Mutational analysis of a minibinder against a bacterial four helix bundle protein

A loop tyrosine, set between a proline and a valine, is the most distinctive residue of the site on the target, a bacterial four helix bundle protein. The loop is largely hydrophobic, while the neighbouring helices mix aliphatic, polar and charged side chains. All structures and outcomes here are computed, with each effect judged by comparing predicted interfaces rather than by measurement.

Target sequence: MERKNINRGFKKLRVWQDSVSLYVMASDIFVIFPYVLRKTASQAIDSAHSVSRNIAEGYCRRSIKEYLNLLNIALGSCGEFYSCYESFKQAGQINSEQYEKLDQLHYKVENGLISLIKSLQKKLRNGEWEETFELE

Starting sequence of the 84-residue binder: GSESAAERLRRIGAEMRKGEAQLLELVRQYKGRMTRAQVEQDFRNYLDHVARRAGDDSAAMRELKARINREFAAEAERIFDEDQ

Predicted complex (target, then binder):
Amino acid sequence: MERKNINRGFKKLRVWQDSVSLYVMASDIFVIFPYVLRKTASQAIDSAHSVSRNIAEGYCRRSIKEYLNLLNIALGSCGEFYSCYESFKQAGQINSEQYEKLDQLHYKVENGLISLIKSLQKKLRNGEWEETFELE
Amino acid sequence: GSESAAERLRRIGAEMRKGEAQLLELVRQYKGRMTRAQVEQDFRNYLDHVARRAGDDSAAMRELKARINREFAAEAERIFDEDQ
């Protein structure tokens, strides 16, 4: 059954698709962490997941200003996730191959977020945004 | 090309052995903060995760997991006994 819903339009965003892939990659790489490292692994995976969650939430908001706010939070989660896997690399907890795979996809997600934010900031300045609906 | 059952088992087994090597390195680094029993349980859980993600619950997959788990357990024993 095909389900079409306007609020599911974030699924067409490449940055959302890549952020979900980043979450999957983080989950697959960090699942091997032993129980002594489980909390830090879970926090890292959550930071990657937070990127996609905030993109989707922002997309579903009524106004461009709310959308931009959630995208800024997503960008912060990208920075948190980078710090996590950089720290894991320096601690010897992931190898160079795993680091490079994470970093390539993270770079793509981060740049996609920045591009989307800049595009929306331009639309806001130019008055080119229509709210999807009015609540009342 | 299509992947045979044997090729699939080799590919999944290679993934499992990479995880084995990584966990053994972490065990060497952190063994003073862990128990052997918990590490062995963590590895069993990891193998189950890899097989489940692959969607493979065949007898051949169960035999592969058992073999790799025995290899891990033997090496973990050596690591935990090293300073006894």

The binder initially presents Q22, L23, L26 and Y30 from helix 1 to the target surface around I32, P34, L37 and Q93. Binder M34, in the following loop, lies against target P34, Y35 and V36, and helix 2 reaches target D28, V31, I32, Y35 and R38. Below, residues belong to the binder unless marked as the target's.

Trial 1 introduces L26F in helix 1, and predicted binding is improved. The leucine touches target P34 and Q93, whereas the phenylalanine also reaches target I32, F33 and L37. The larger ring probably fills this hydrophobic patch more completely. The variant becomes the reference, the best design so far, on which further mutations are made and judged.

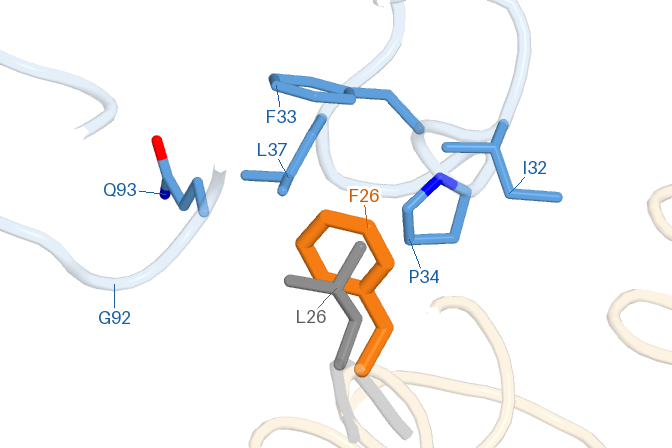
L26F beside target I32, F33, P34, L37 and Q93, with the old side chain gray, the new one orange and target residues blue. Dashes in these pictures mark polar contacts in a single prediction; the discussion ignores those that don't recur across predictions.

Trial 2 combines K18T, L23Y and R33E. With these installed, the binder is expected to be far inferior. In helix 1, T18 gives up a marginal contact with target E97, and Y23 meets target I32 and P34 as the leucine does. Loop position 33 still grazes target Y35 and V36. Elsewhere, H49 loses a hydrogen bond to target D28, while D42 gains packing on target Y35. A more negative binder may suit the site's acidic residues poorly, but no single cause is isolated.

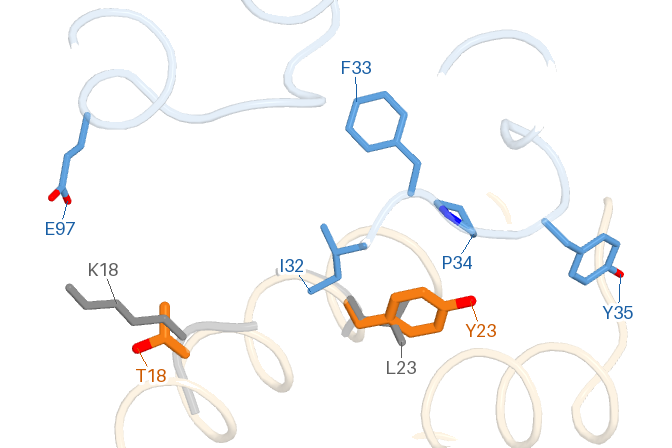
L23Y and K18T with target I32, F33, P34, Y35 and E97.

In trial 3, the binder with the loop mutations G32D, R33K and T35S is a weaker predicted hit than the reference. Local contacts are essentially preserved, including the backbone hydrogen bond from position 35 to target Y35, but F26 loses contact with target I32. Replacing a flexible glycine could reshape the loop, although its effect cannot be separated from the others.

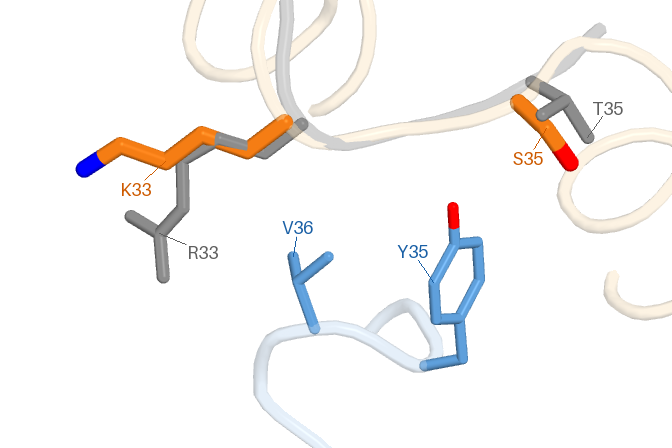
R33K and T35S near target Y35 and V36.

Trial 4 makes Y30V, and modelled binding is severely impaired. The tyrosine, late in helix 1, rests against target V36 and L37 and hydrogen bonds to target Q93. The valine variant cannot be placed reliably on the target. A short, branched side chain presumably cannot span the same gap, and it has no hydroxyl to offer.

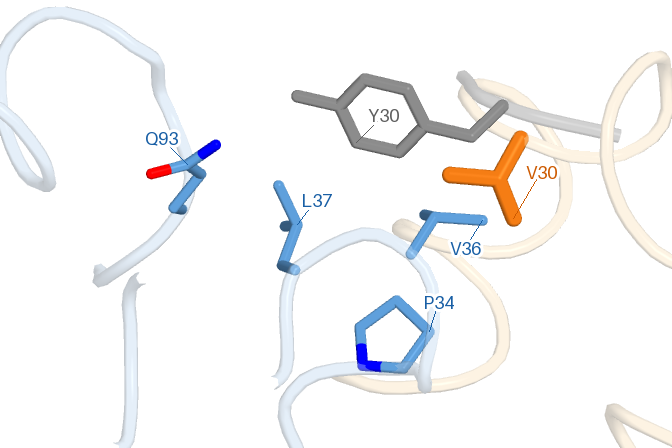
Y30V with target P34, V36, L37 and Q93.

With E15R, L23M and D81A installed in trial 5, the binder is predicted to be superior. M23 retains the leucine's contact with target I32 but not with target P34. Position 15 in helix 1 and position 81 in helix 3 have no persistent target contact before or after. The contacts do not explain the gain, though a more positive charge might complement the site's acidic residues. All three mutations enter the reference.

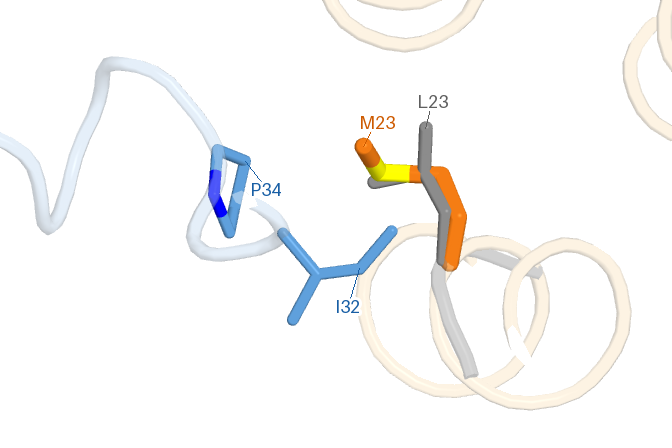
L23M beside target I32 and P34.

In trial 6, the binder with M34Q is a much weaker computed hit than the reference. The loop methionine lies across target P34, Y35 and V36. Glutamine keeps only the packing on target V36 and adds hydrogen bonds to the backbone of target Y35 and V36. R15 gains a salt bridge to target D28 and Y30 reaches target P34, but Q22 loses its bond to the target Q93 backbone and F26 leaves target L37. In this background, the new contacts apparently fail to repay those lost.

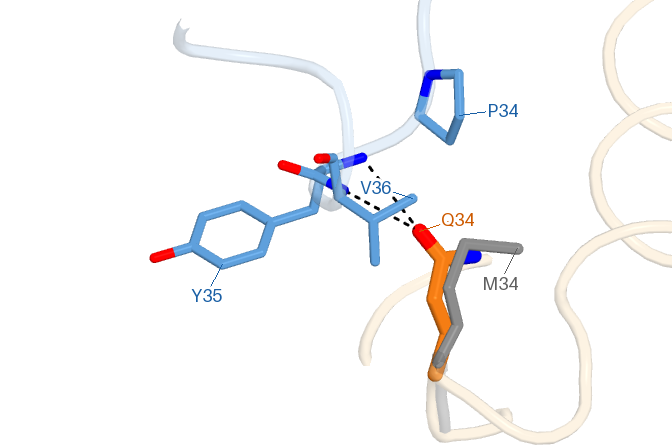
M34Q with target P34, Y35 and V36.

Trial 7 groups K31A, R33Q and M34Q in the loop, and predicted binding is greatly impaired. Position 31 stays clear of the target. Q33 loses a backbone hydrogen bond to target Y35 and only brushes target V36, while Q34 trades the methionine's packing for a bond to the target Y35 backbone. Q22 and F26 lose the same contacts as in trial 6, so M34Q could account for much of the decline.

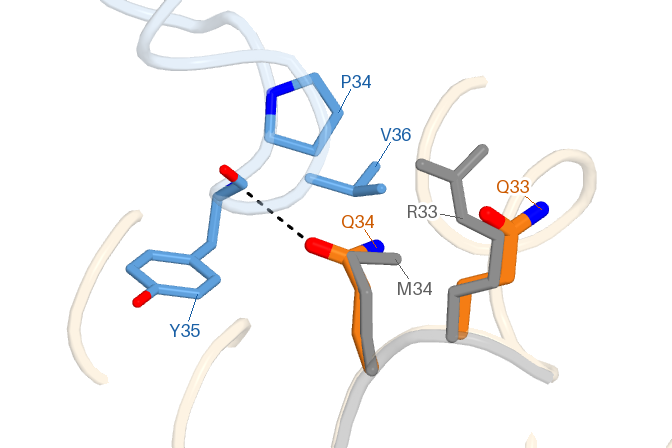
M34Q and R33Q beside target P34, Y35 and V36.

Trial 8 installs K18Q, F26L and Q38E, giving a binder expected to be far inferior. Q18 loses a faint contact with target E97, and L26 withdraws from target I32, F33 and L37. In helix 2, E38 loses both the hydrogen bond and the packing that glutamine makes with target Y35. Several parts of the interface are thinned at once, so the share of each mutation is unknown.

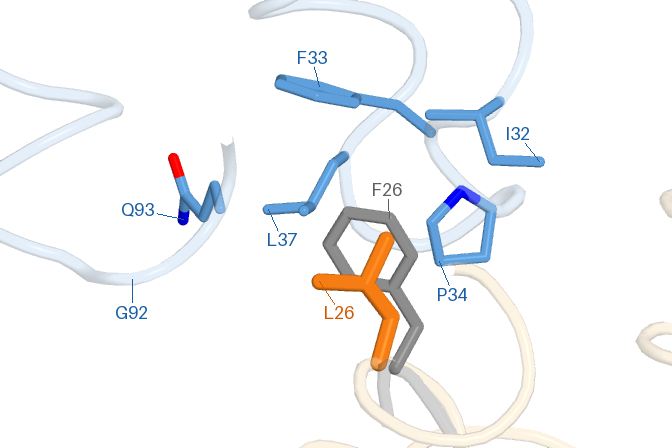
F26L among target I32, F33, P34, L37 and Q93.

In trial 9, the binder with Q29R is modelled as a hit comparable to the reference. The helix 1 glutamine only grazes target A91, whereas arginine hydrogen bonds to that residue's backbone. Such a bond may add little when water can satisfy the same groups. The mutation is not kept.

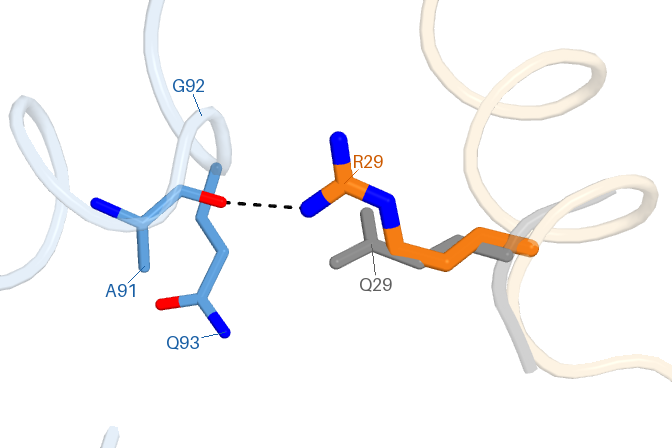
Q29R near target A91, G92 and Q93.

Trial 10 combines M34Q, V39S and Y46F, and computed binding is improved. Q34 again exchanges packing for hydrogen bonds to the backbone of target Y35 and V36. In helix 2, position 39 has no lasting target contact as either residue, and F46 covers target V31 and I32 as the tyrosine does, so that packing needs no hydroxyl. R15 gains a bond to the target D28 backbone and Y30 reaches target P34, while Q22 loses its bond to the target Q93 backbone and F26 leaves target L37.

Because M34Q alone fares badly, V39S, Y46F or both must offset or alter its effect. The contacts resemble those of trial 6 and do not show how. The three mutations are carried forward together.

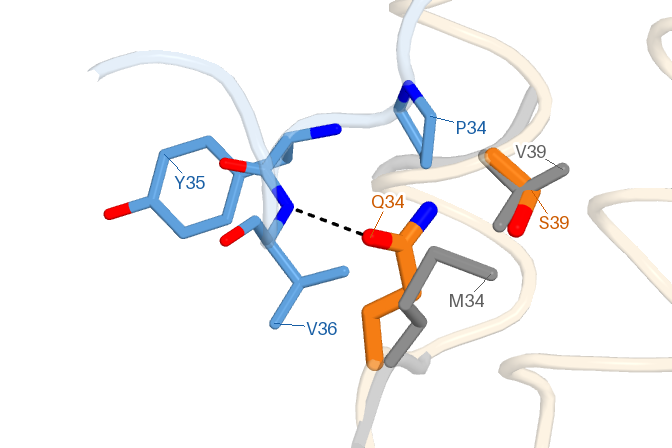
M34Q and V39S with target P34, Y35 and V36.

With A5E installed in trial 11, the binder is predicted to be equivalent. This position lies early in helix 1, where neither alanine nor glutamate engages the target, so the added charge is probably too remote to matter. The reference keeps A5.

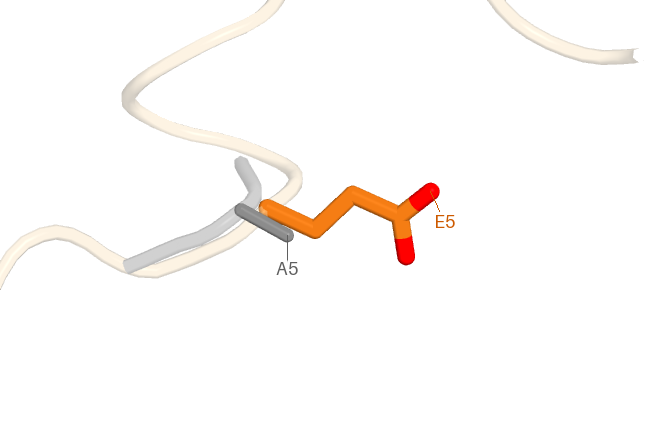
A5E, with no target residue close enough to be drawn.

In trial 12, the binder with F26K, R33S and H49P is a far weaker predicted hit than the reference. No dependable binding arrangement emerges. In the reference, F26 sits on the hydrophobic patch, R33 touches target V36, and H49 contacts target V31 and hydrogen bonds to target D28. Lysine would bring a charge into the patch and proline could disrupt helix 2, and either is a plausible cause.

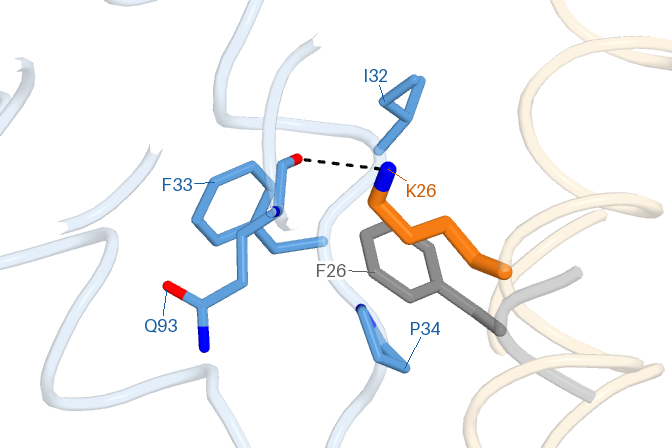
F26K with target I32, F33, P34 and Q93.

Trial 13 places N45H in helix 2, and modelled binding is essentially unchanged. Asparagine skims target R38, and histidine skims target V31 instead. Both appear too peripheral to contribute much, and the mutation is not retained.

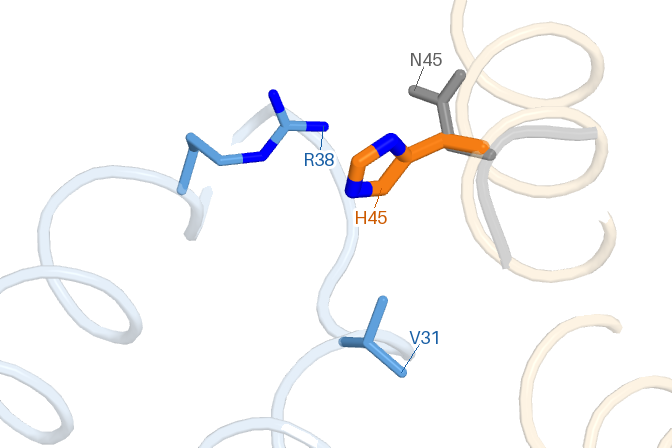
N45H near target V31 and R38.

Trial 14 installs G32K, A37E and N45H, and the binder is expected to be about equivalent. Loop position 32 and helix 2 position 37 remain out of steady contact, while H45 lightly touches target V31 and R38. Glycine therefore seems dispensable at position 32, at least here, which argues against its loss alone explaining trial 3. The reference stands.

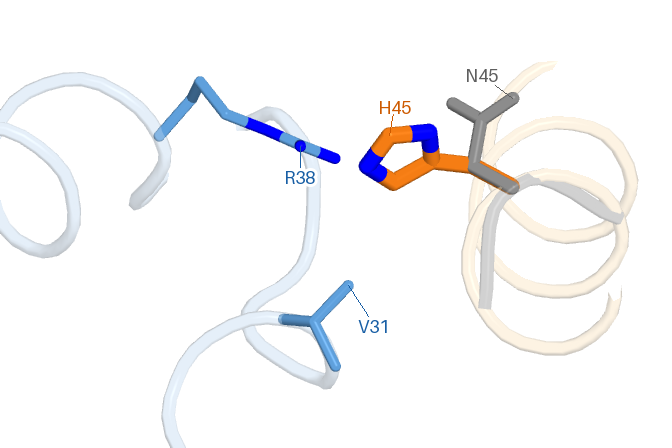
N45H in the triple variant, with target V31 and R38.

In trial 15, the binder with R33Q is a computed hit comparable to the reference. Glutamine rests against target V36 just as arginine does, suggesting that this loop contact does not depend on a positive charge. R33 is kept.

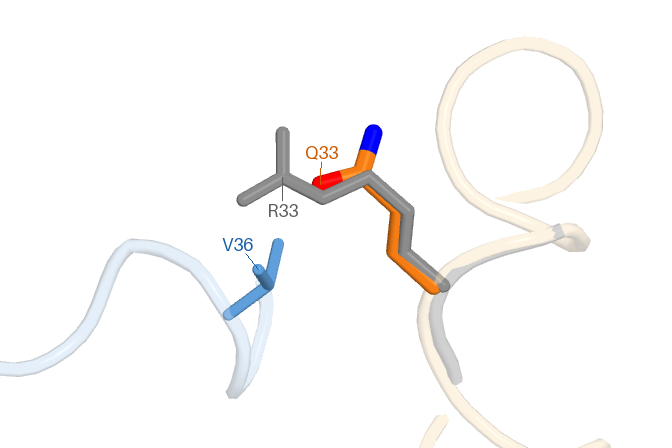
R33Q beside target V36.

Trial 16 makes F26L alone, and predicted binding is about unchanged. Leucine holds on to target I32 but gives up target F33, P34 and Q93. This contrasts with trial 1, where phenylalanine is preferred. The ring no longer reaches target L37 in the present reference, which may reduce its advantage, although the contacts do not settle the matter. F26 stays.

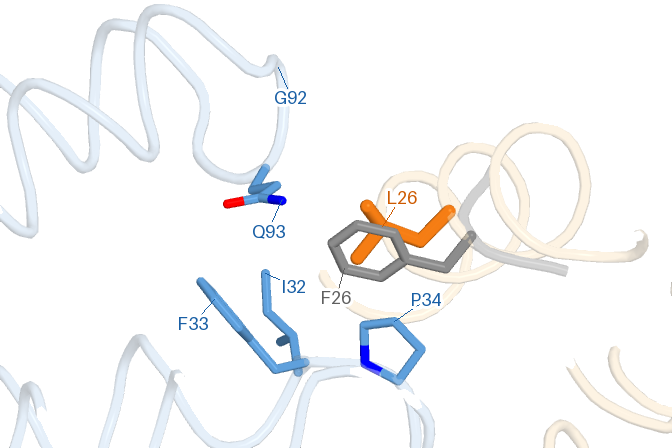
F26L with target I32, F33, P34, G92 and Q93.

With Q22S, F26D and Q38N installed in trial 17, the binder is predicted to be far inferior. Its position on the target becomes uncertain. The shorter side chains could forfeit the contacts of Q22 with target I32 and Q98 and of Q38 with target Y35, while aspartate would put a charge against the hydrophobic patch. As in trial 12, a charge at position 26 is suspect but is not tested alone.

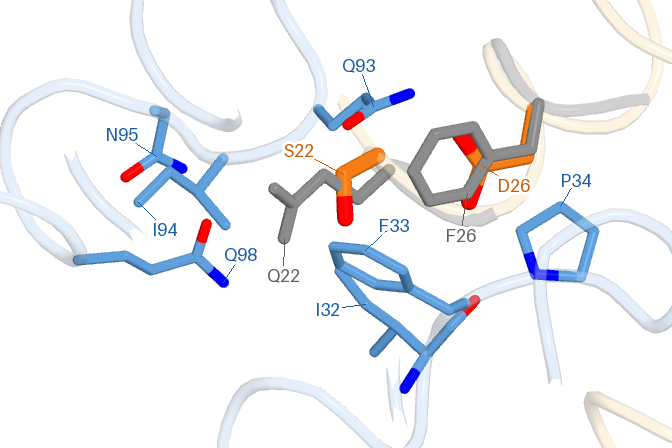
F26D and Q22S laid onto the earlier design's pose, with target I32, F33, P34, Q93 and Q98.

In trial 18, the binder with Q22E is a weaker modelled hit than the reference. Both side chains lie against target I32, but glutamate loses the hydrogen bond to target Q98. The two are similar in size, so the likely causes are the missing amide donor and the added negative charge near target E97. The mutation is not kept.

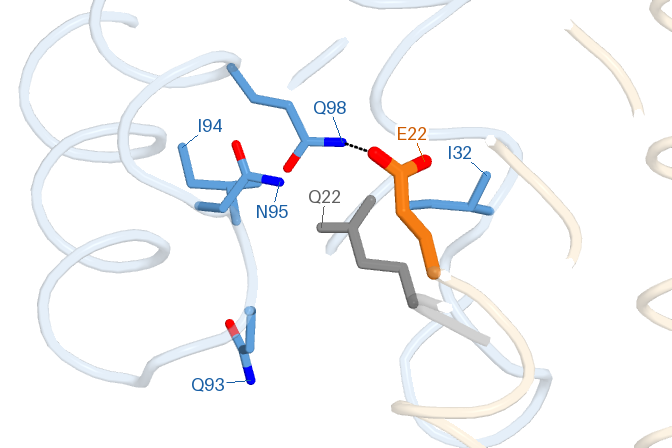
Q22E with target I32, Q93, I94, N95 and Q98.

The best design overall is the trial 10 variant, which carries E15R, L23M, L26F, M34Q, V39S, Y46F and D81A. Its interface is predicted with confidence, and its computed binding is far better than that of the starting design.

Final sequence: GSESAAERLRRIGARMRKGEAQMLEFVRQYKGRQTRAQSEQDFRNFLDHVARRAGDDSAAMRELKARINREFAAEAERIFAEDQ

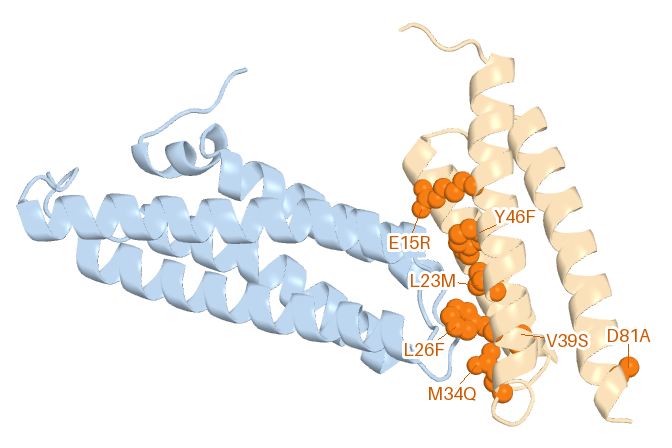
The final complex, with the target pale blue, the binder pale orange and side chains that differ from the start as orange spheres.

For this target, the predictions favor a hydrophobic centre over target V31 to L37. Position 30 is much better served by tyrosine than by valine, and position 26 suits a sizeable nonpolar residue, with phenylalanine matching or exceeding leucine depending on the background. M23 and an aromatic ring at position 46 extend the cover over target I32 and V31. Position 34 can meet the target loop through methionine packing or glutamine hydrogen bonds, but glutamine is favored only in the combination with V39S and Y46F.

Around that centre, the predictions favor a neutral amide at position 22, bonded to target Q98. The best model also sets Q38 and D42 against target Y35 and pairs charges: R15 and R53 with target D28, K18 with target E97, and D42 with target R38. These pairings are not tested individually. The single mutations at positions 5, 29, 33 and 45 make little predicted difference. The changes to avoid are shrinking Y30 to valine, making Q22 acidic and introducing M34Q alone, along with, on the evidence of combined mutations only, a charge at position 26 or a proline in helix 2.